Our target was a DUF2694 domain-containing protein from Mycobacterium, possibly one domain of it: MADSDEQAASEPTIVECSADGTLLIEVDYSGEQVRVQLEPEAATWPMEVLADRIIRLHRLALMRARADRRLVENFGVSPTRGWPSHAEVDEYRRSAIDF

The starting binder was a nanobody, numbered sequentially like the target: EVQLVESGGGLVQPGRSLTLSCAASGFTVSTNAMGWYRQAPGKQRELVAAITSSLTRVADSVKGRFTISRDNAKNSIYLQMNSLRPEDTALYYCAKIHDGGSDDPNNTEYNYWGQGTQVTVSS

The predicted pose of the binder on its target:
Amino acid sequence: MADSDEQAASEPTIVECSADGTLLIEVDYSGEQVRVQLEPEAATWPMEVLADRIIRLHRLALMRARADRRLVENFGVSPTRGWPSHAEVDEYRRSAIDF
Amino acid sequence: EVQLVESGGGLVQPGRSLTLSCAASGFTVSTNAMGWYRQAPGKQRELVAAITSSLTRVADSVKGRFTISRDNAKNSIYLQMNSLRPEDTALYYCAKIHDGGSDDPNNTEYNYWGQGTQVTVSS
Repeated sequence: MADSDEQAASEPTIVECSADGTLLIEVDYSGEQVRVQLEPEAATWPMEVLADRIIRLHRLALMRARADRRLVENFGVSPTRGWPSHAEVDEYRRSAIDF
Repeated sequence: EVQLVESGGGLVQPGRSLTLSCAASGFTVSTNAMGWYRQAPGKQRELVAAITSSLTRVADSVKGRFTISRDNAKNSIYLQMNSLRPEDTALYYCAKIHDGGSDDPNNTEYNYWGQGTQVTVSS
């Protein structure tokens, strides 16, 4: 049970939520999953659908974490190859998060 | 449409404080990378402070003096500028950062910009 996570955690995280609000993924900036939250309606999904949606939303959260780190660690310079830009994060959300 | 409107600039004496505001519309500030840039006469526009959903950074030249913050209810970001110096004199721009792969820190081709607000620090 993750009650009081906000009071116990001092480190920043990324939260991504599906467009319909049924799924929420929280990751830390190293990319480790901190929280997965399902609304009751997700319990009706086939296992394959649930797994796929978790994977896609987690990938979005990881991409945003890396883009944010790239910006603040490089501070207006983009020397880190292989990490996404904010433009790439926005495109992935638009194309992949259809739930 | 994306719009950014800066305000809060002015003429102040060295050592004083100003707060710049940037009201955004057409997107949500809480989930987008944003920043403050400044351009002094004859100089290139430089990044002064950046804010993302959970991280912030300010330029080394203003560290300890400037702070960037966000108010999600007002869809706005702010730059608190303390201990102002004459070298902080510049036109300050709010930006939605869309870092499309440039290695040049002054190449901001894909950013969205406000009109700028002038800060002048002089005796």

The site combined helices and loops. The binder's CDR2 lay across target P12, Y29, D68, R69 and V72, binder L47 and A59 met target F75, and CDR3 reached target L71 and S85 to A87. Every structure and outcome here was computed from a predicted interface, not measured. Each variant was compared with the best design so far, the template.

We began with R57→W and P105→L in the binder. R57, in CDR2, had lain against target V72 and F75 and hydrogen-bonded to the backbone of V72 and E73; P105, in CDR3, had no steady partner. The pair seemed to hurt predicted binding. W57 kept only the packing, and L105 reached target L71 and N74, while binder A33 and A50 lost their contacts. Added bulk may have shifted the binder.

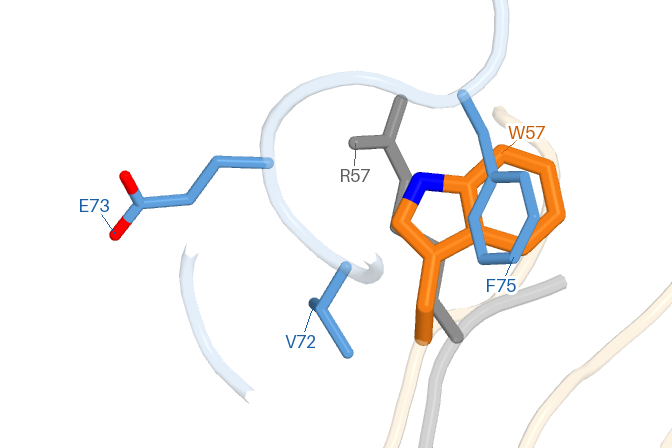
R57→W, with the old side chain gray, the new one orange, and target V72, E73 and F75 blue. Only one of the repeated predictions is pictured each time, with dashes for its possible hydrogen bonds; the text follows the consensus of the predictions, so the two can differ.

Next came S54→W with P105→V. S54, in CDR2, had touched target Y29 and hydrogen-bonded to the backbone of T13. Modelled engagement was enhanced, and this became the template. W54 spread across target P12, T13, I14, Y29, A65, D68 and R69 and hydrogen-bonded to D68, while V105 met target N74. The indole plausibly filled space that serine left open, though either substitution could have contributed.

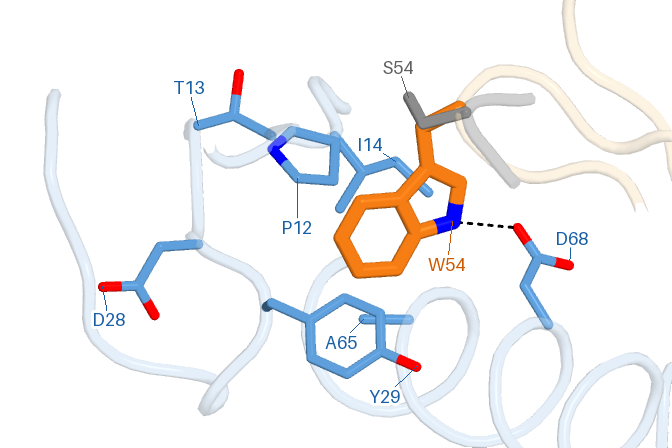
S54→W among target P12, T13, I14, D28, Y29, A65 and D68.

A59→M lengthened a CDR2 side chain that rested on target F75. The predicted outcome was a large loss of affinity. The binder could no longer be placed reliably, so crowding against the aromatic ring was only a guess.

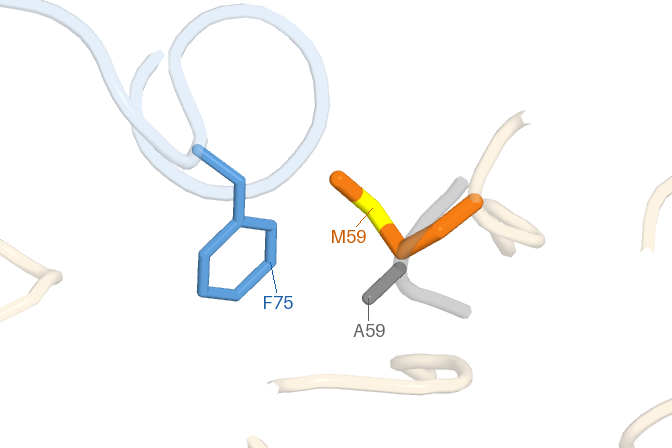
A59→M beside target F75.

Next door, V58→F enlarged a residue that only grazed target F75. This seemed to hurt predicted binding badly. No dependable binding geometry emerged, leaving no contacts to explain why.

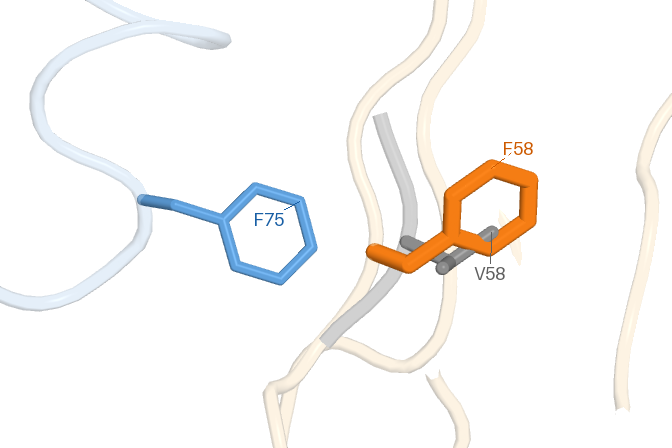
V58→F, laid onto the template's pose, near target F75.

We then came to T31→D and W54→F. T31, in CDR1, had brushed target R64, while W54 covered the patch around target Y29 and D68. Computed engagement was severely impaired. D31 found no steady partner, F54 retained only target P12, and binder T52 lost its hydrogen bond to target D68. Phenylalanine's smaller ring, lacking an NH donor, probably fitted poorly, although the aspartate's effect was not separated.

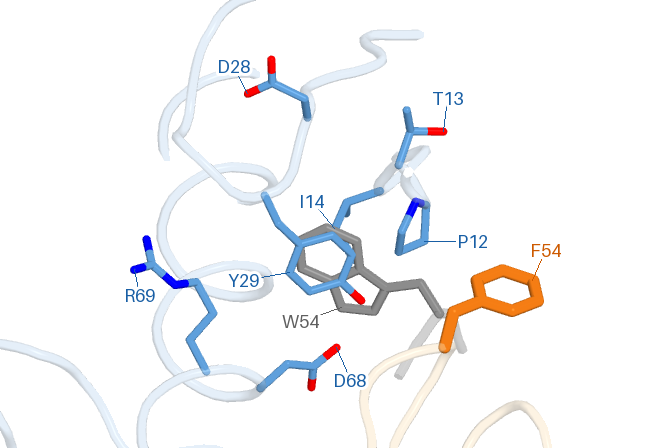
W54→F with target P12, Y29, D68 and their neighbors.

Another variant combined L55→R and D103→E. L55, in CDR2, had nestled among target P12, Y29, D68, R69 and V72, and D103, in CDR3, had touched target P79. The prediction was a loss of affinity. R55 merely skimmed target V72, E103 held no stable contact, and binder W54 traded target P12 and T13 for V72 and E73. A long, charged side chain may have been unable to reproduce leucine's compact packing.

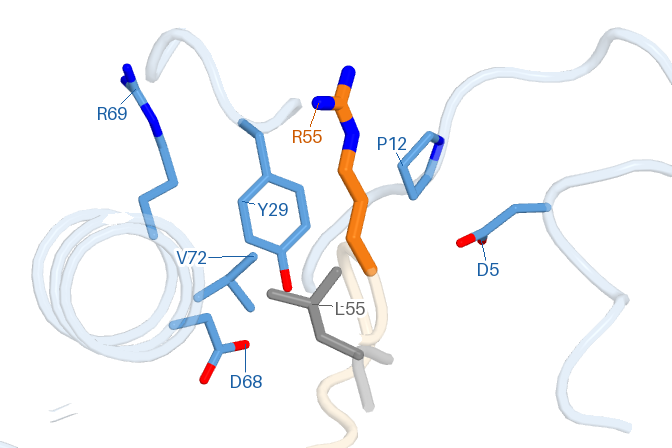
L55→R with target P12, Y29, D68, R69 and V72.

V58→F returned alongside N106→H in CDR3; the old residues had lightly touched target F75 and G76, respectively. Together they seemed very harmful to predicted binding. The binder's placement was uncertain, and since V58→F alone had been damaging, we learned little about the histidine.

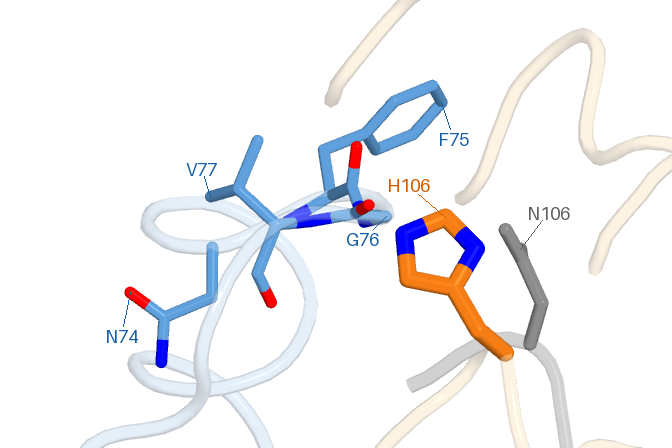
N106→H, laid onto the template's pose, near target N74, F75, G76 and V77.

L55→M and T56→W changed adjacent CDR2 residues, the leucine seated between target Y29 and V72 and the threonine just reaching V72. Engagement was expected to be greatly impaired. Without a trustworthy model of the complex, we could not distinguish lost leucine packing from excess tryptophan bulk.

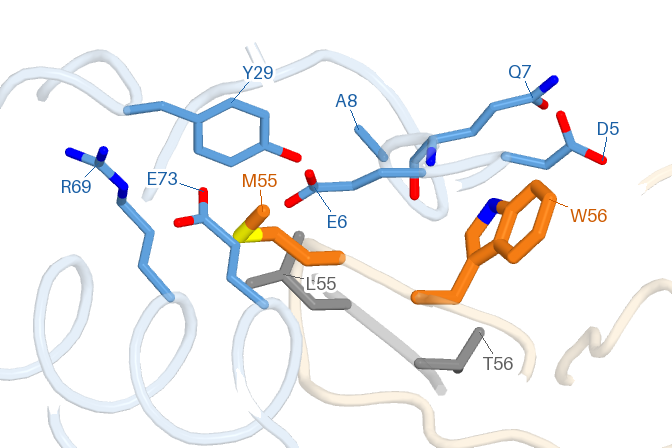
L55→M and T56→W with target D5 to A8, Y29, R69 and E73.

N106→L put a hydrophobic residue where asparagine had brushed target G76. Predicted affinity fell sharply. L106 did settle against G76, and binder S53 gained a hydrogen bond to target D68, but binder A50 and I97 left target L71, and binder A33 left target H86. A local gain apparently came at the cost of packing elsewhere.

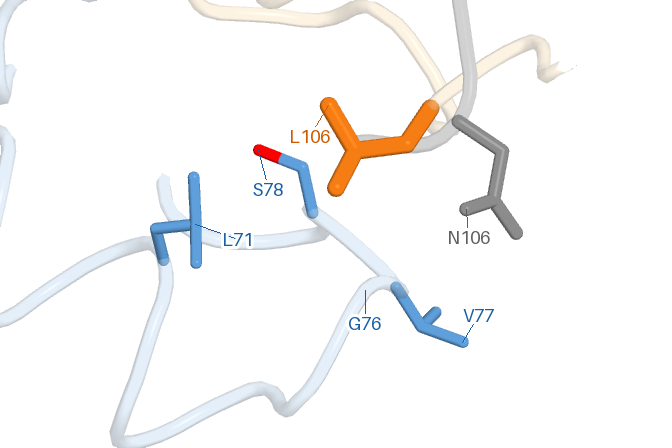
N106→L near target L71, G76, V77 and S78.

H98→D replaced a CDR3 histidine that leaned on target A87. It seemed to hurt modelled binding. D98 scarcely reached A87, and binder W54 lost contact with target R69. The shorter, charged side chain was probably a poorer partner for alanine's methyl group.

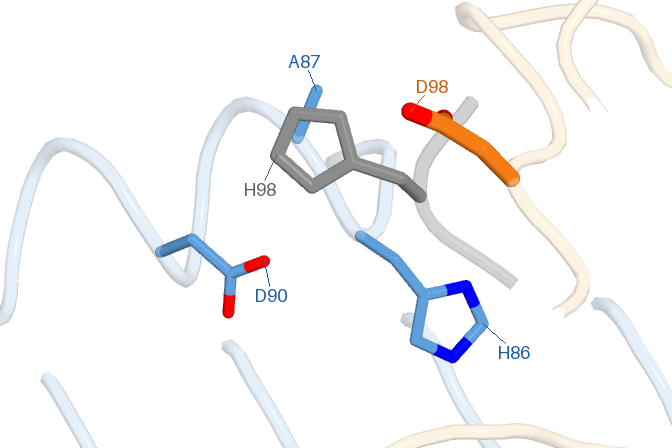
H98→D beside target H86, A87 and D90.

A59→V placed a branched side chain where alanine met target F75. Predicted engagement was heavily impaired, and no reliable arrangement of the complex was found. With methionine and valine both disfavored, this position likely had room only for something small.

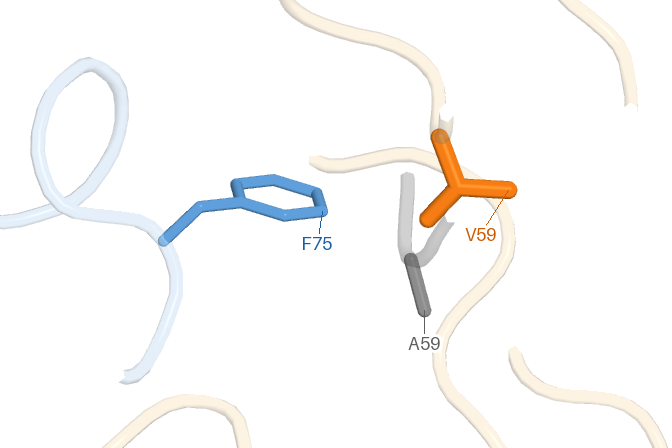
A59→V beside target F75.

R57→G removed the side chain that lay on target V72 and F75 and bonded to the target backbone. The predicted outcome was a gain of affinity, making this the new template. G57 made only glancing contact with those residues, and binder W54 lost target R69, so the contacts did not explain the gain. Glycine may have relieved crowding or backbone strain, which would also fit the poorer result of the variant carrying tryptophan here.

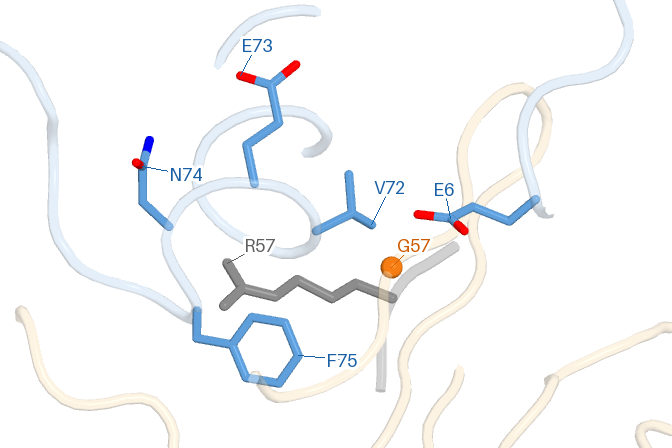
R57→G with target E6, V72, E73, N74 and F75.

We turned to T52→I with I97→L. T52, in CDR2, had touched and hydrogen-bonded to target D68, and I97, in CDR3, had rested on target L71. The pair seemed to weaken computed binding. I52 contacted target D68, L71 and H86 but had no hydroxyl to offer, although binder S53 picked up a bond to D68. Binder L97, A33 and A50 all lost their packing. Either the missing hydroxyl or the disturbed fit around target L71 could have been responsible.

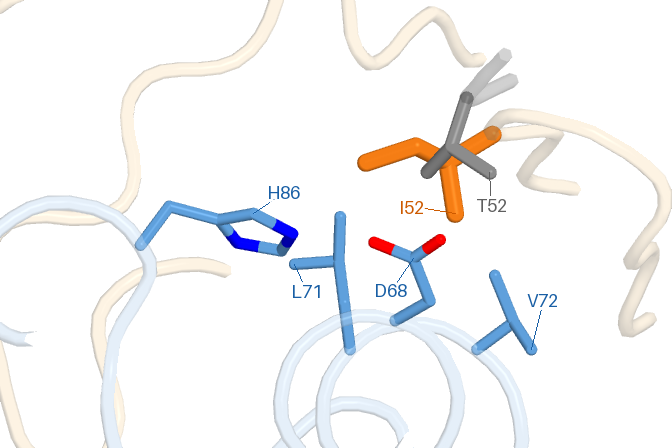
T52→I among target D68, L71, V72 and H86.

A33→L extended a CDR1 residue that touched target H86. Engagement was predicted to be enhanced, and the substitution joined the template. L33 bridged target L71 and H86, while binder W54 gained target D28 and binder H98 let go of target A87. Leucine likely filled a gap that alanine was too short to span, burying more nonpolar surface.

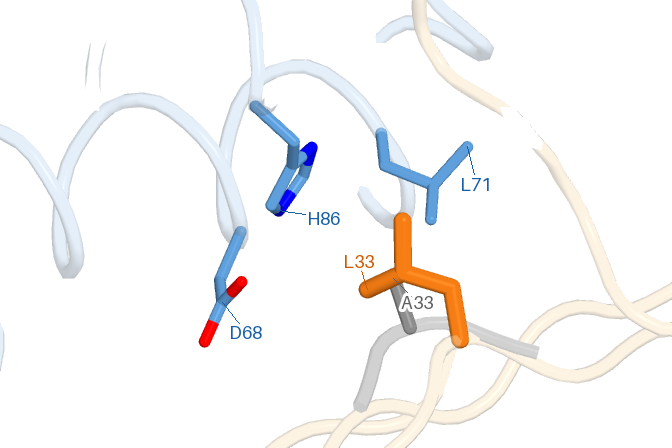
A33→L with target D68, L71 and H86.

A50→E and L55→I both altered CDR2, where A50 had sat against target L71, and L55 against target Y29, D68, R69 and V72. The computed result was a steep loss of affinity, with no credible placement of the binder. Burying a charge against leucine was one plausible cause, and altered branching at binder position 55 another.

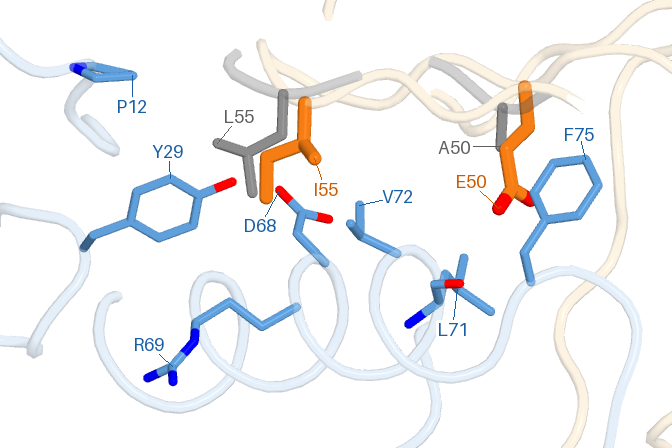
L55→I and A50→E with target Y29, D68, R69, L71, V72 and their neighbors.

T52→I was also paired with V58→E, changing the threonine bonded to target D68 and a valine that skimmed target V72 and F75. This seemed to damage predicted binding greatly. I52 lay against target D68 and L71 without the hydrogen bond, and E58 hardly met target F75. Binder A50 lost target L71, and W54 lost packing against target T13 and I14 despite a new bond to the T13 backbone. Both variants carrying I52 had fallen behind, suggesting that the hydroxyl mattered, though neither isolated it.

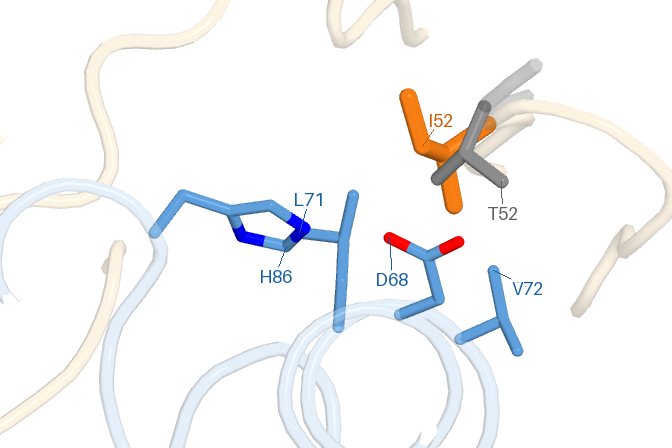
T52→I beside target D68, L71, V72 and H86.

The best design overall carried A33→L, S54→W, R57→G and P105→V, and ranked far above the start, with a confidently predicted interface: EVQLVESGGGLVQPGRSLTLSCAASGFTVSTNLMGWYRQAPGKQRELVAAITSWLTGVADSVKGRFTISRDNAKNSIYLQMNSLRPEDTALYYCAKIHDGGSDDVNNTEYNYWGQGTQVTVSS

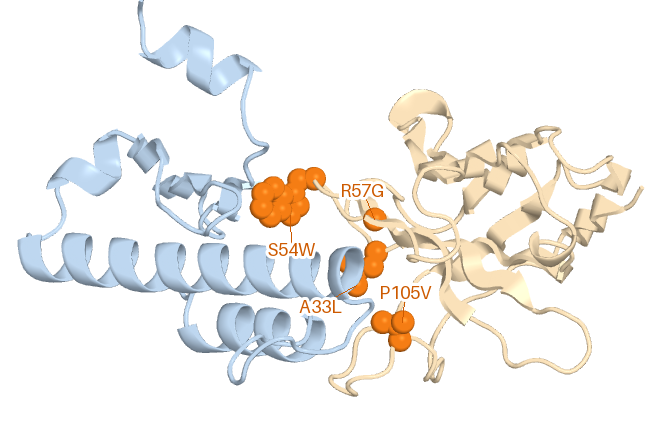
The final complex, with the target pale blue, the binder pale orange and the substituted side chains as orange spheres.

So what did this target want from a binder? The predictions favored a large aromatic with a hydrogen-bond donor at binder position 54, spanning target P12 to I14, Y29 and D68, with leucine at 55 beside it and threonine at 52 also bonding to D68. They favored leucine at binder position 33 to bridge target L71 and H86, and small residues at binder positions 50, 57 and 59. Binder L47, A59 and V105 gathered around target F75. CDR3 supplied a polar anchor, with D99 and D103 forming salt bridges to target R70 and D99 also bonding to target H86 and A87, although D99 was never varied.

The predictions argued against enlarging binder A59, and against phenylalanine at 58, aspartate at 98 or leucine at 106. Less certainly, since these came in paired substitutions, they also disfavored new charges at binder positions 50, 55 and 58.